Biochemist: The target is a cupin domain-containing protein: MSDATGVHATLADFDETGLALDEAIWREAEWGEMRVGYETYLQDFDDAPLLKGLPNDRCQCPHWGYLLSGRMTVLYADHEEVVEAGEIYYMAPDHTIEIDAGTVLIEFSPKDEFRKTAEVGERNLAELEDKQRETER

The starting nanobody, numbered sequentially, is: QLQLVESGGGLVQPGGSLRLSCEASGFILYIDANYWYRQAPGKQRELVAFIFSNGSTGYADSVKGRFTISRDNAKNTVYLQMNSLRPEDTAIYYCVTEALVGGDYGIYWGKGTPVTVSS

The two are predicted to dock like this:
Amino acid sequence: MSDATGVHATLADFDETGLALDEAIWREAEWGEMRVGYETYLQDFDDAPLLKGLPNDRCQCPHWGYLLSGRMTVLYADHEEVVEAGEIYYMAPDHTIEIDAGTVLIEFSPKDEFRKTAEVGERNLAELEDKQRETER
Amino acid sequence: QLQLVESGGGLVQPGGSLRLSCEASGFILYIDANYWYRQAPGKQRELVAFIFSNGSTGYADSVKGRFTISRDNAKNTVYLQMNSLRPEDTAIYYCVTEALVGGDYGIYWGKGTPVTVSS
């Protein structure tokens, strides 16, 4: 876009659903070169199974965000960091996350790097859902 | 504190209809989203439907075309109209509200209302 303009919104203005799982609902938008996410976690969520196939089986996309409620644990190769409600965070590449039920956050991510992680996650999610149906049979 | 009271559940024959209600009360500044979840015996809890404050809705594939979520903002009440009910719809149905309550943003769950679809 050669003519840049700004945008502002409340959480109520986000209407494009990027993900809808039993555990999580993502409302999202693309603002400039960033994916902007409004993520609601209604049940405990662990993204590690969805990241298989990425370098080190971890997300390489950096994130900047704010937790409106709840609690999130960011896991790196050799340490972890806990983010609590009311905190602004920077999440470096090469991570996985565990998110407690009741967590709501807003998050900004470079759109191209985010898409790389999201595409792998979608494929792994489809595989996990297929395995679950076979087990319940 | 936010109180959620579900009602409208019960026993119904296959092909029948029920309307679930969930009334929210407390010091509610605004509600950003309402959800219906259900959990059948021995199964994982699953998302059934959602409605955002702007009126956008979504449904699980298993209920699309049969269930309708709606809300009455004046009453802080969300509804789930369940038509063409099947035995596999048997579950405890939970109302879930995402809201700013007394200055705290959070997600609140009702206690659930049982629905049984059986002859």

All structures and changes in binding here are predictions, not measurements.

Would you expect F50Y/N54G to destabilise the complex?

Structural biologist: No, it is predicted to be stabilised, and this variant becomes the baseline. In CDR2, Tyr50 still packs against target Ile25, and its added hydroxyl hydrogen-bonds to target Thr17. Gly54, like the asparagine before it, only grazes the target, but binder Ser56 gains a backbone hydrogen bond to target Asp15. Glycine's flexibility may help the loop settle, though neither mutation can be credited alone.

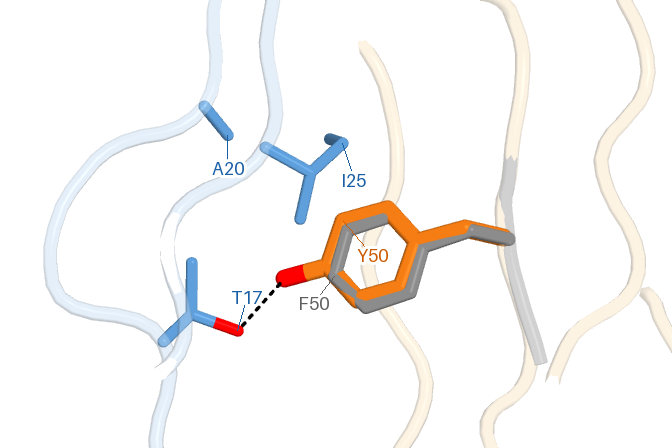
F50Y is shown with the old side chain gray, the new one orange, and target Thr17, Ala20 and Ile25 blue. Each close-up shows one of several predicted models, with close polar atoms joined by dashes; the text counts only contacts that most of the models share.

Biochemist: Say we engineer G54N/E98L into the binder. Gain, loss, or no real change?

Structural biologist: No real change is predicted, so the baseline stays. In CDR3, Glu98 forms a salt bridge with target Arg27 and hydrogen bonds with target Tyr38 and Thr40; leucine gives these up and makes only light contact. Asn54 gains a hydrogen bond to the backbone of target Ala12. Either the effects offset each other, or neither matters much.

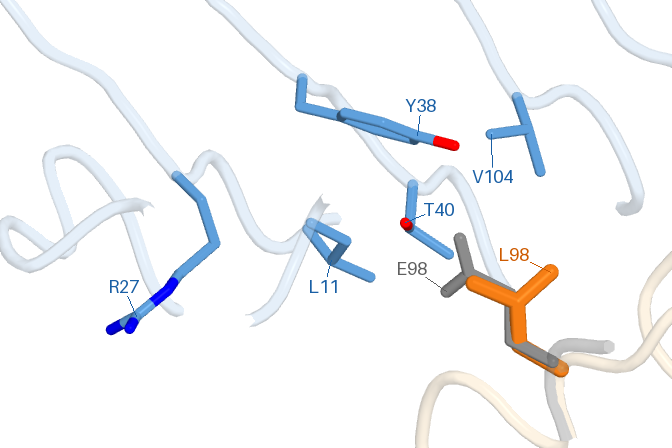
E98L is shown with target Arg27, Tyr38, Thr40 and Val104.

Biochemist: Can D32N/I107L be regarded as beneficial?

Structural biologist: No, it is predicted to be very detrimental. Asp32 in CDR1 touches target Leu11 and hydrogen-bonds to target Tyr38, whereas neutral asparagine holds no lasting contact. In CDR3, Leu107 keeps isoleucine's contacts with target Thr40, Leu42 and Gly102 but loses Val104. Charge at one site or branching at the other may matter.

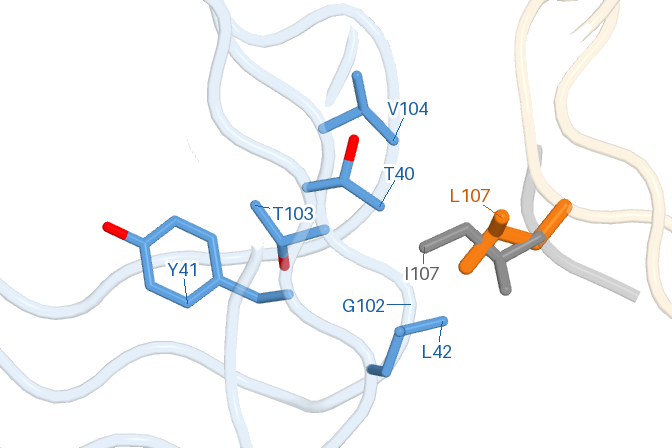
I107L is shown with target Thr40, Leu42, Gly102 and Val104.

Biochemist: Does Y50D/S56R do anything to binding at all?

Structural biologist: Yes, it greatly weakens predicted binding. In the baseline, Tyr50 lies against target Ile25 and Ser56 hydrogen-bonds to target Asp15. A charge beside Ile25 or a bulky arginine in CDR2 could disrupt that fit, but the variant cannot be placed reliably enough to tell.

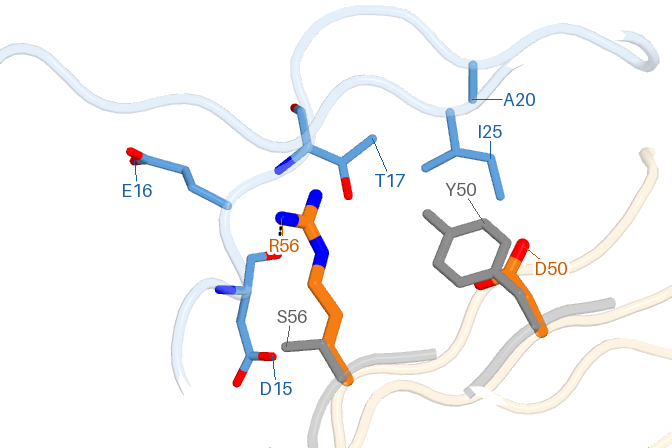
Y50D/S56R is shown with target Asp15, Thr17 and Ile25.

Biochemist: Would Y30K/S56N bind more weakly than the baseline, or more strongly?

Structural biologist: Probably neither; the predictions are roughly equal, and the baseline stays. Neither tyrosine nor lysine at CDR1 position 30 makes steady contact here. Asn56, small and polar like serine, preserves the hydrogen bonds to target Asp15, which may explain the tolerance.

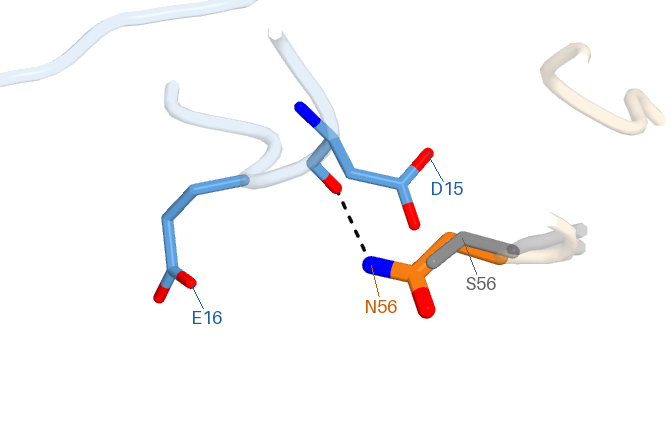
S56N is shown with target Asp15 and Glu16.

Biochemist: Would you expect D32N/Y105K to destabilise the complex?

Structural biologist: Yes, severely, according to the prediction. Asp32 and CDR3's Tyr105 both hydrogen-bond to target Tyr38, and the tyrosine also rests against target Leu11, Leu68 and Val104. Lysine plausibly suits those hydrophobic neighbours poorly, but the new contacts are uncertain, and D32N may share the blame.

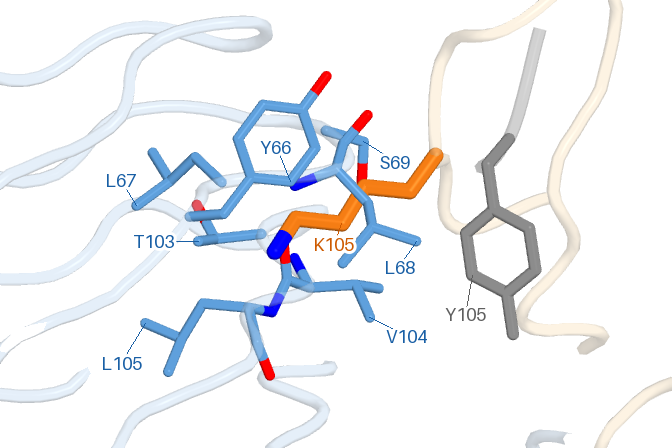
Y105K is overlaid on the baseline's pose, with target Leu68 and Val104.

Biochemist: Say we introduce Y35V/Y50F. Gain, loss, or no real change?

Structural biologist: A large predicted loss. Tyr35 in CDR1 spans target Ile25 and Leu42, while the shorter valine reaches only Leu42. Phe50 loses the hydrogen bond to target Thr17 but packs against Thr17, Ala20 and Ile25. That makes Y35V the likelier culprit, although it is not isolated.

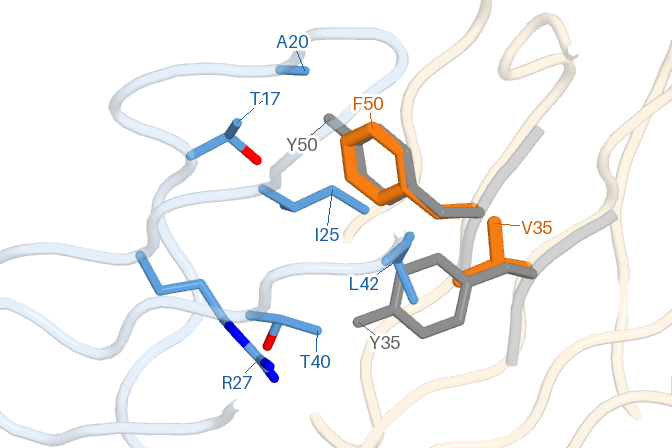
Y35V/Y50F is shown with target Thr17, Ala20, Ile25 and Leu42.

Biochemist: Is Y50R/S53N/G55S/S56G beneficial for engaging the target?

Structural biologist: No, modelled binding is far worse. Arg50 only brushes target Ala20 and Ile25, and Gly56 loses serine's hydrogen bonds to target Asp15. Asn53 makes firmer contact with target Ala12, while position 55 stays marginal. CDR2 seems to surrender two footholds for little return.

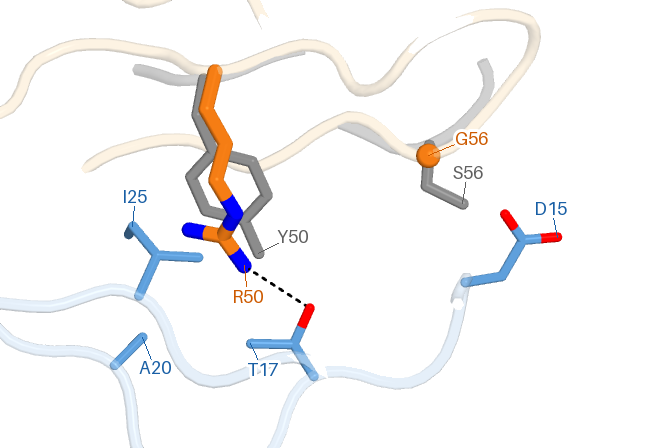
Y50R/S56G is shown with target Asp15, Thr17, Ala20 and Ile25.

Biochemist: Does D32I/F52Q/E98W/I107F affect binding?

Structural biologist: Yes, it is expected to weaken it sharply, and no dependable arrangement emerges. The mutations remove the polar groups of Asp32 and Glu98, along with CDR2's Phe52 ring, which lies against target Asp15, Ile25 and Arg27. Two new aromatics might also crowd target Thr40, but that is conjecture.

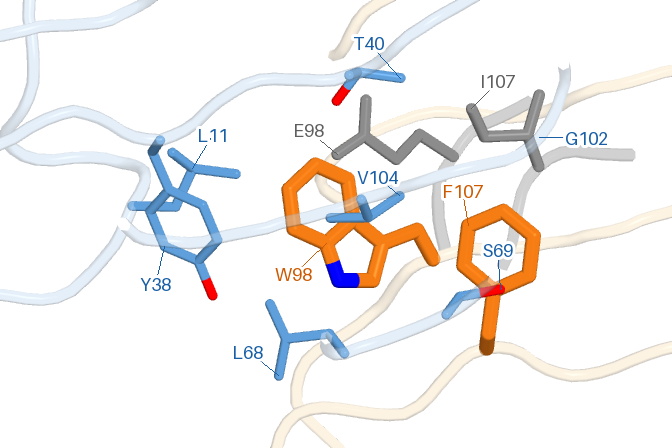
E98W/I107F is shown with target Tyr38, Thr40 and Val104.

Biochemist: Would Y50V/E98H bind more weakly or more strongly?

Structural biologist: Much more weakly, by prediction. Valine is probably too short to cover target Thr17 and Ile25 as Tyr50 does, and histidine cannot reproduce the salt bridge to target Arg27. Since the earlier E98L variant tolerates losing that bridge, I suspect lost packing or a poor histidine fit, though there is no trustworthy structure to check.

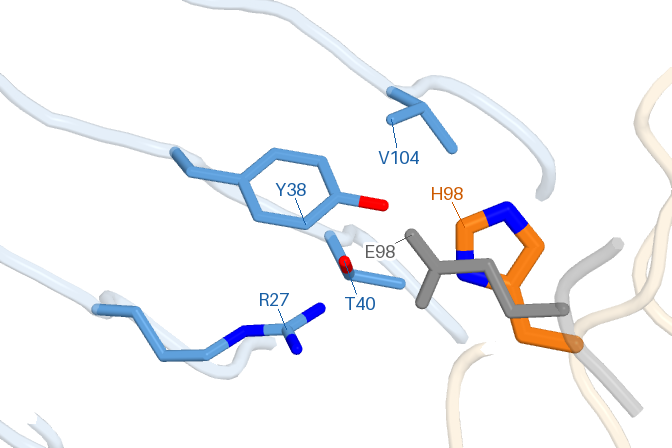
E98H is shown with target Arg27, Tyr38 and Thr40.

Biochemist: Would you expect Y50V/I107N to destabilise the complex?

Structural biologist: Yes, the computed complex is far less stable, and its geometry is unclear. The ring at position 50 goes again, and a polar amide replaces the isoleucine lying against target Leu42 and Val104. Both mutations plausibly cost hydrophobic packing.

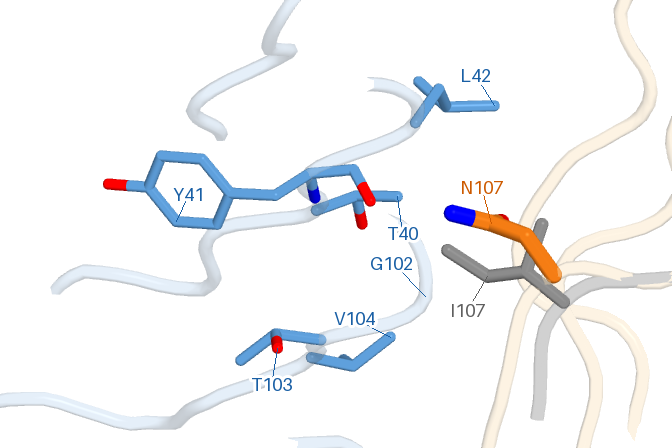
I107N is overlaid on the baseline's pose, with target Thr40, Leu42 and Val104.

Biochemist: Say we make Y30M/Y50M/F52Q/G55K. Gain, loss, or no real change?

Structural biologist: A predicted loss. Met50 keeps contact with target Ile25 but lacks the bond to Thr17. Gln52 hydrogen-bonds to target Arg27 and the Phe14 backbone, yet leaves Ile25 and Asp15. Met30 and Lys55 find no stable partners. Binder Ser56 also loses its backbone bonds with target Asp15, and binder Glu98 its salt bridge, so the new polar contacts apparently fail to compensate.

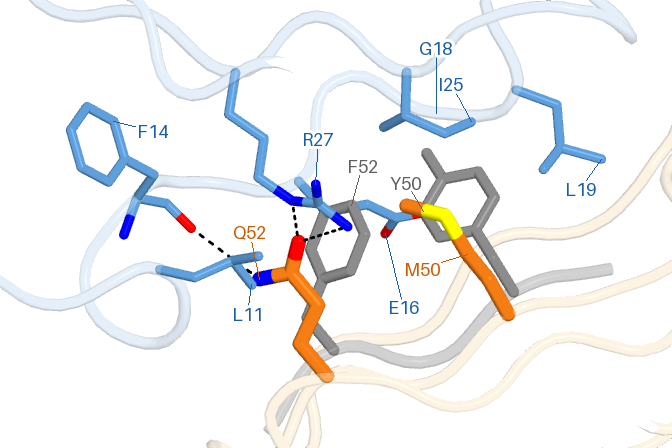
Y50M/F52Q is shown with target Leu11, Phe14, Ile25 and Arg27.

Biochemist: Can F52Q/V96F be regarded as beneficial?

Structural biologist: No, it is predicted to be highly detrimental. Val96 in CDR3 already touches target Leu42, so phenylalanine may not fit, while F52Q removes a ring from target Ile25. Without a credible placement of the binder, the cause stays open.

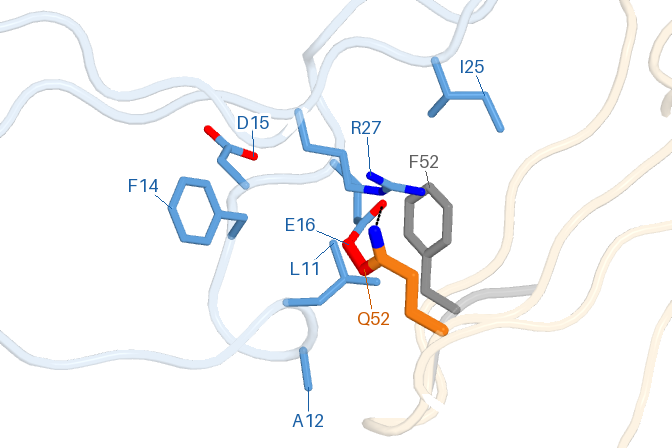
F52Q is shown with target Asp15, Ile25 and Arg27.

Biochemist: Does Y30A/I107W do anything to binding?

Structural biologist: Yes, predicted binding falls steeply. Tyr30 has no persistent contact in the baseline, whereas Ile107 nestles among target Thr40, Leu42, Gly102 and Val104. Tryptophan may be too large there, although the variant's contacts are unresolved.

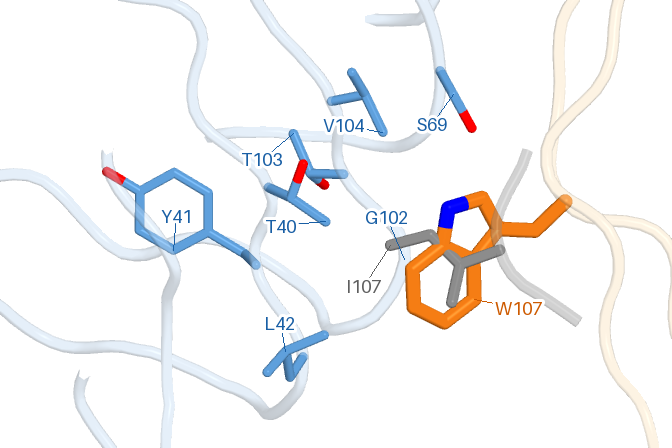
I107W is shown with target Thr40, Leu42, Gly102 and Val104.

Biochemist: Would Y50F/S53A/E98L/G102D bind more weakly than the baseline, or more strongly?

Structural biologist: More strongly, the prediction says, and it becomes the baseline. Phe50 trades its predecessor's hydrogen bond for broader packing across target Thr17, Ala20 and Ile25. Leu98 gives up glutamate's polar bonds and, like Ala53, only skims the target; binder position 102, in CDR3, still makes no steady contact. Binder Tyr30 and Leu47 gain contact with target Ala12 and Ile25 respectively, while binder Tyr105 leaves target Leu68 and Val104. These mixed changes do not clearly explain the gain or single out a mutation.

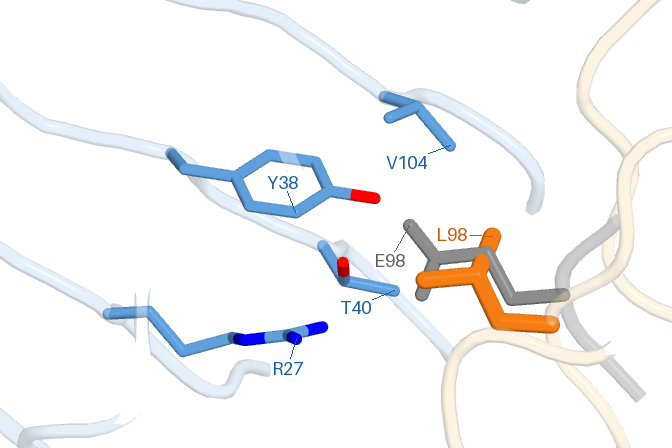
E98L is shown with target Arg27, Tyr38, Thr40 and Val104.

Biochemist: Which design is best overall?

Structural biologist: That one, with far better predicted binding than the start. Position 50 is back to phenylalanine, leaving S53A/N54G/E98L/G102D: QLQLVESGGGLVQPGGSLRLSCEASGFILYIDANYWYRQAPGKQRELVAFIFAGGSTGYADSVKGRFTISRDNAKNTVYLQMNSLRPEDTAIYYCVTLALVDGDYGIYWGKGTPVTVSS

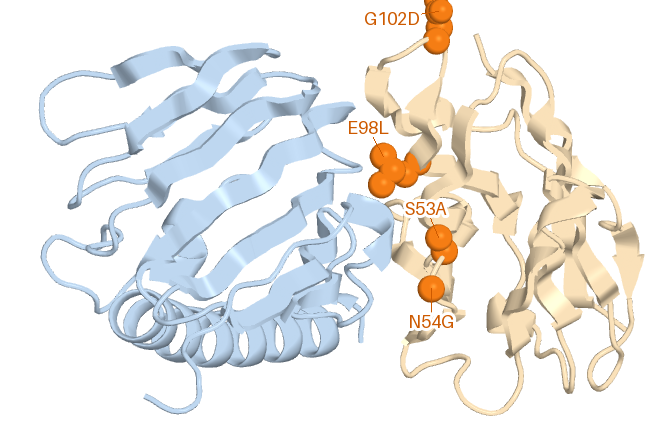
The whole final complex shows the target in pale blue and the binder in pale orange, with side chains that differ from the start as orange spheres.

Biochemist: So what does this target want from a binder?

Structural biologist: The predictions favor hydrophobic cover over target Ile25 and Leu42. Binder Leu47, Phe50 and Phe52 meet the first; binder Tyr37, Val96, Ile107 and Trp109 meet the second; and Tyr35 spans both. They favor aromatics at binder positions 35, 50 and 52, isoleucine at 107, and probably retaining Val96 and Tyr105.

Among polar contacts, they favor binder Asp32 facing target Arg27 and Tyr38, and serine or asparagine at 56 facing target Asp15, with the binder's framework Tyr37 and Leu47 backbone bonding to target Asp22. The hydroxyl at binder position 50 and the salt bridge from 98 appear dispensable.

They disfavor small or charged residues at 50, shortening 35, glutamine at 52, extra bulk at 96, and replacing Asp32 or Ile107. Every variant combines mutations, so each of these preferences remains an inference.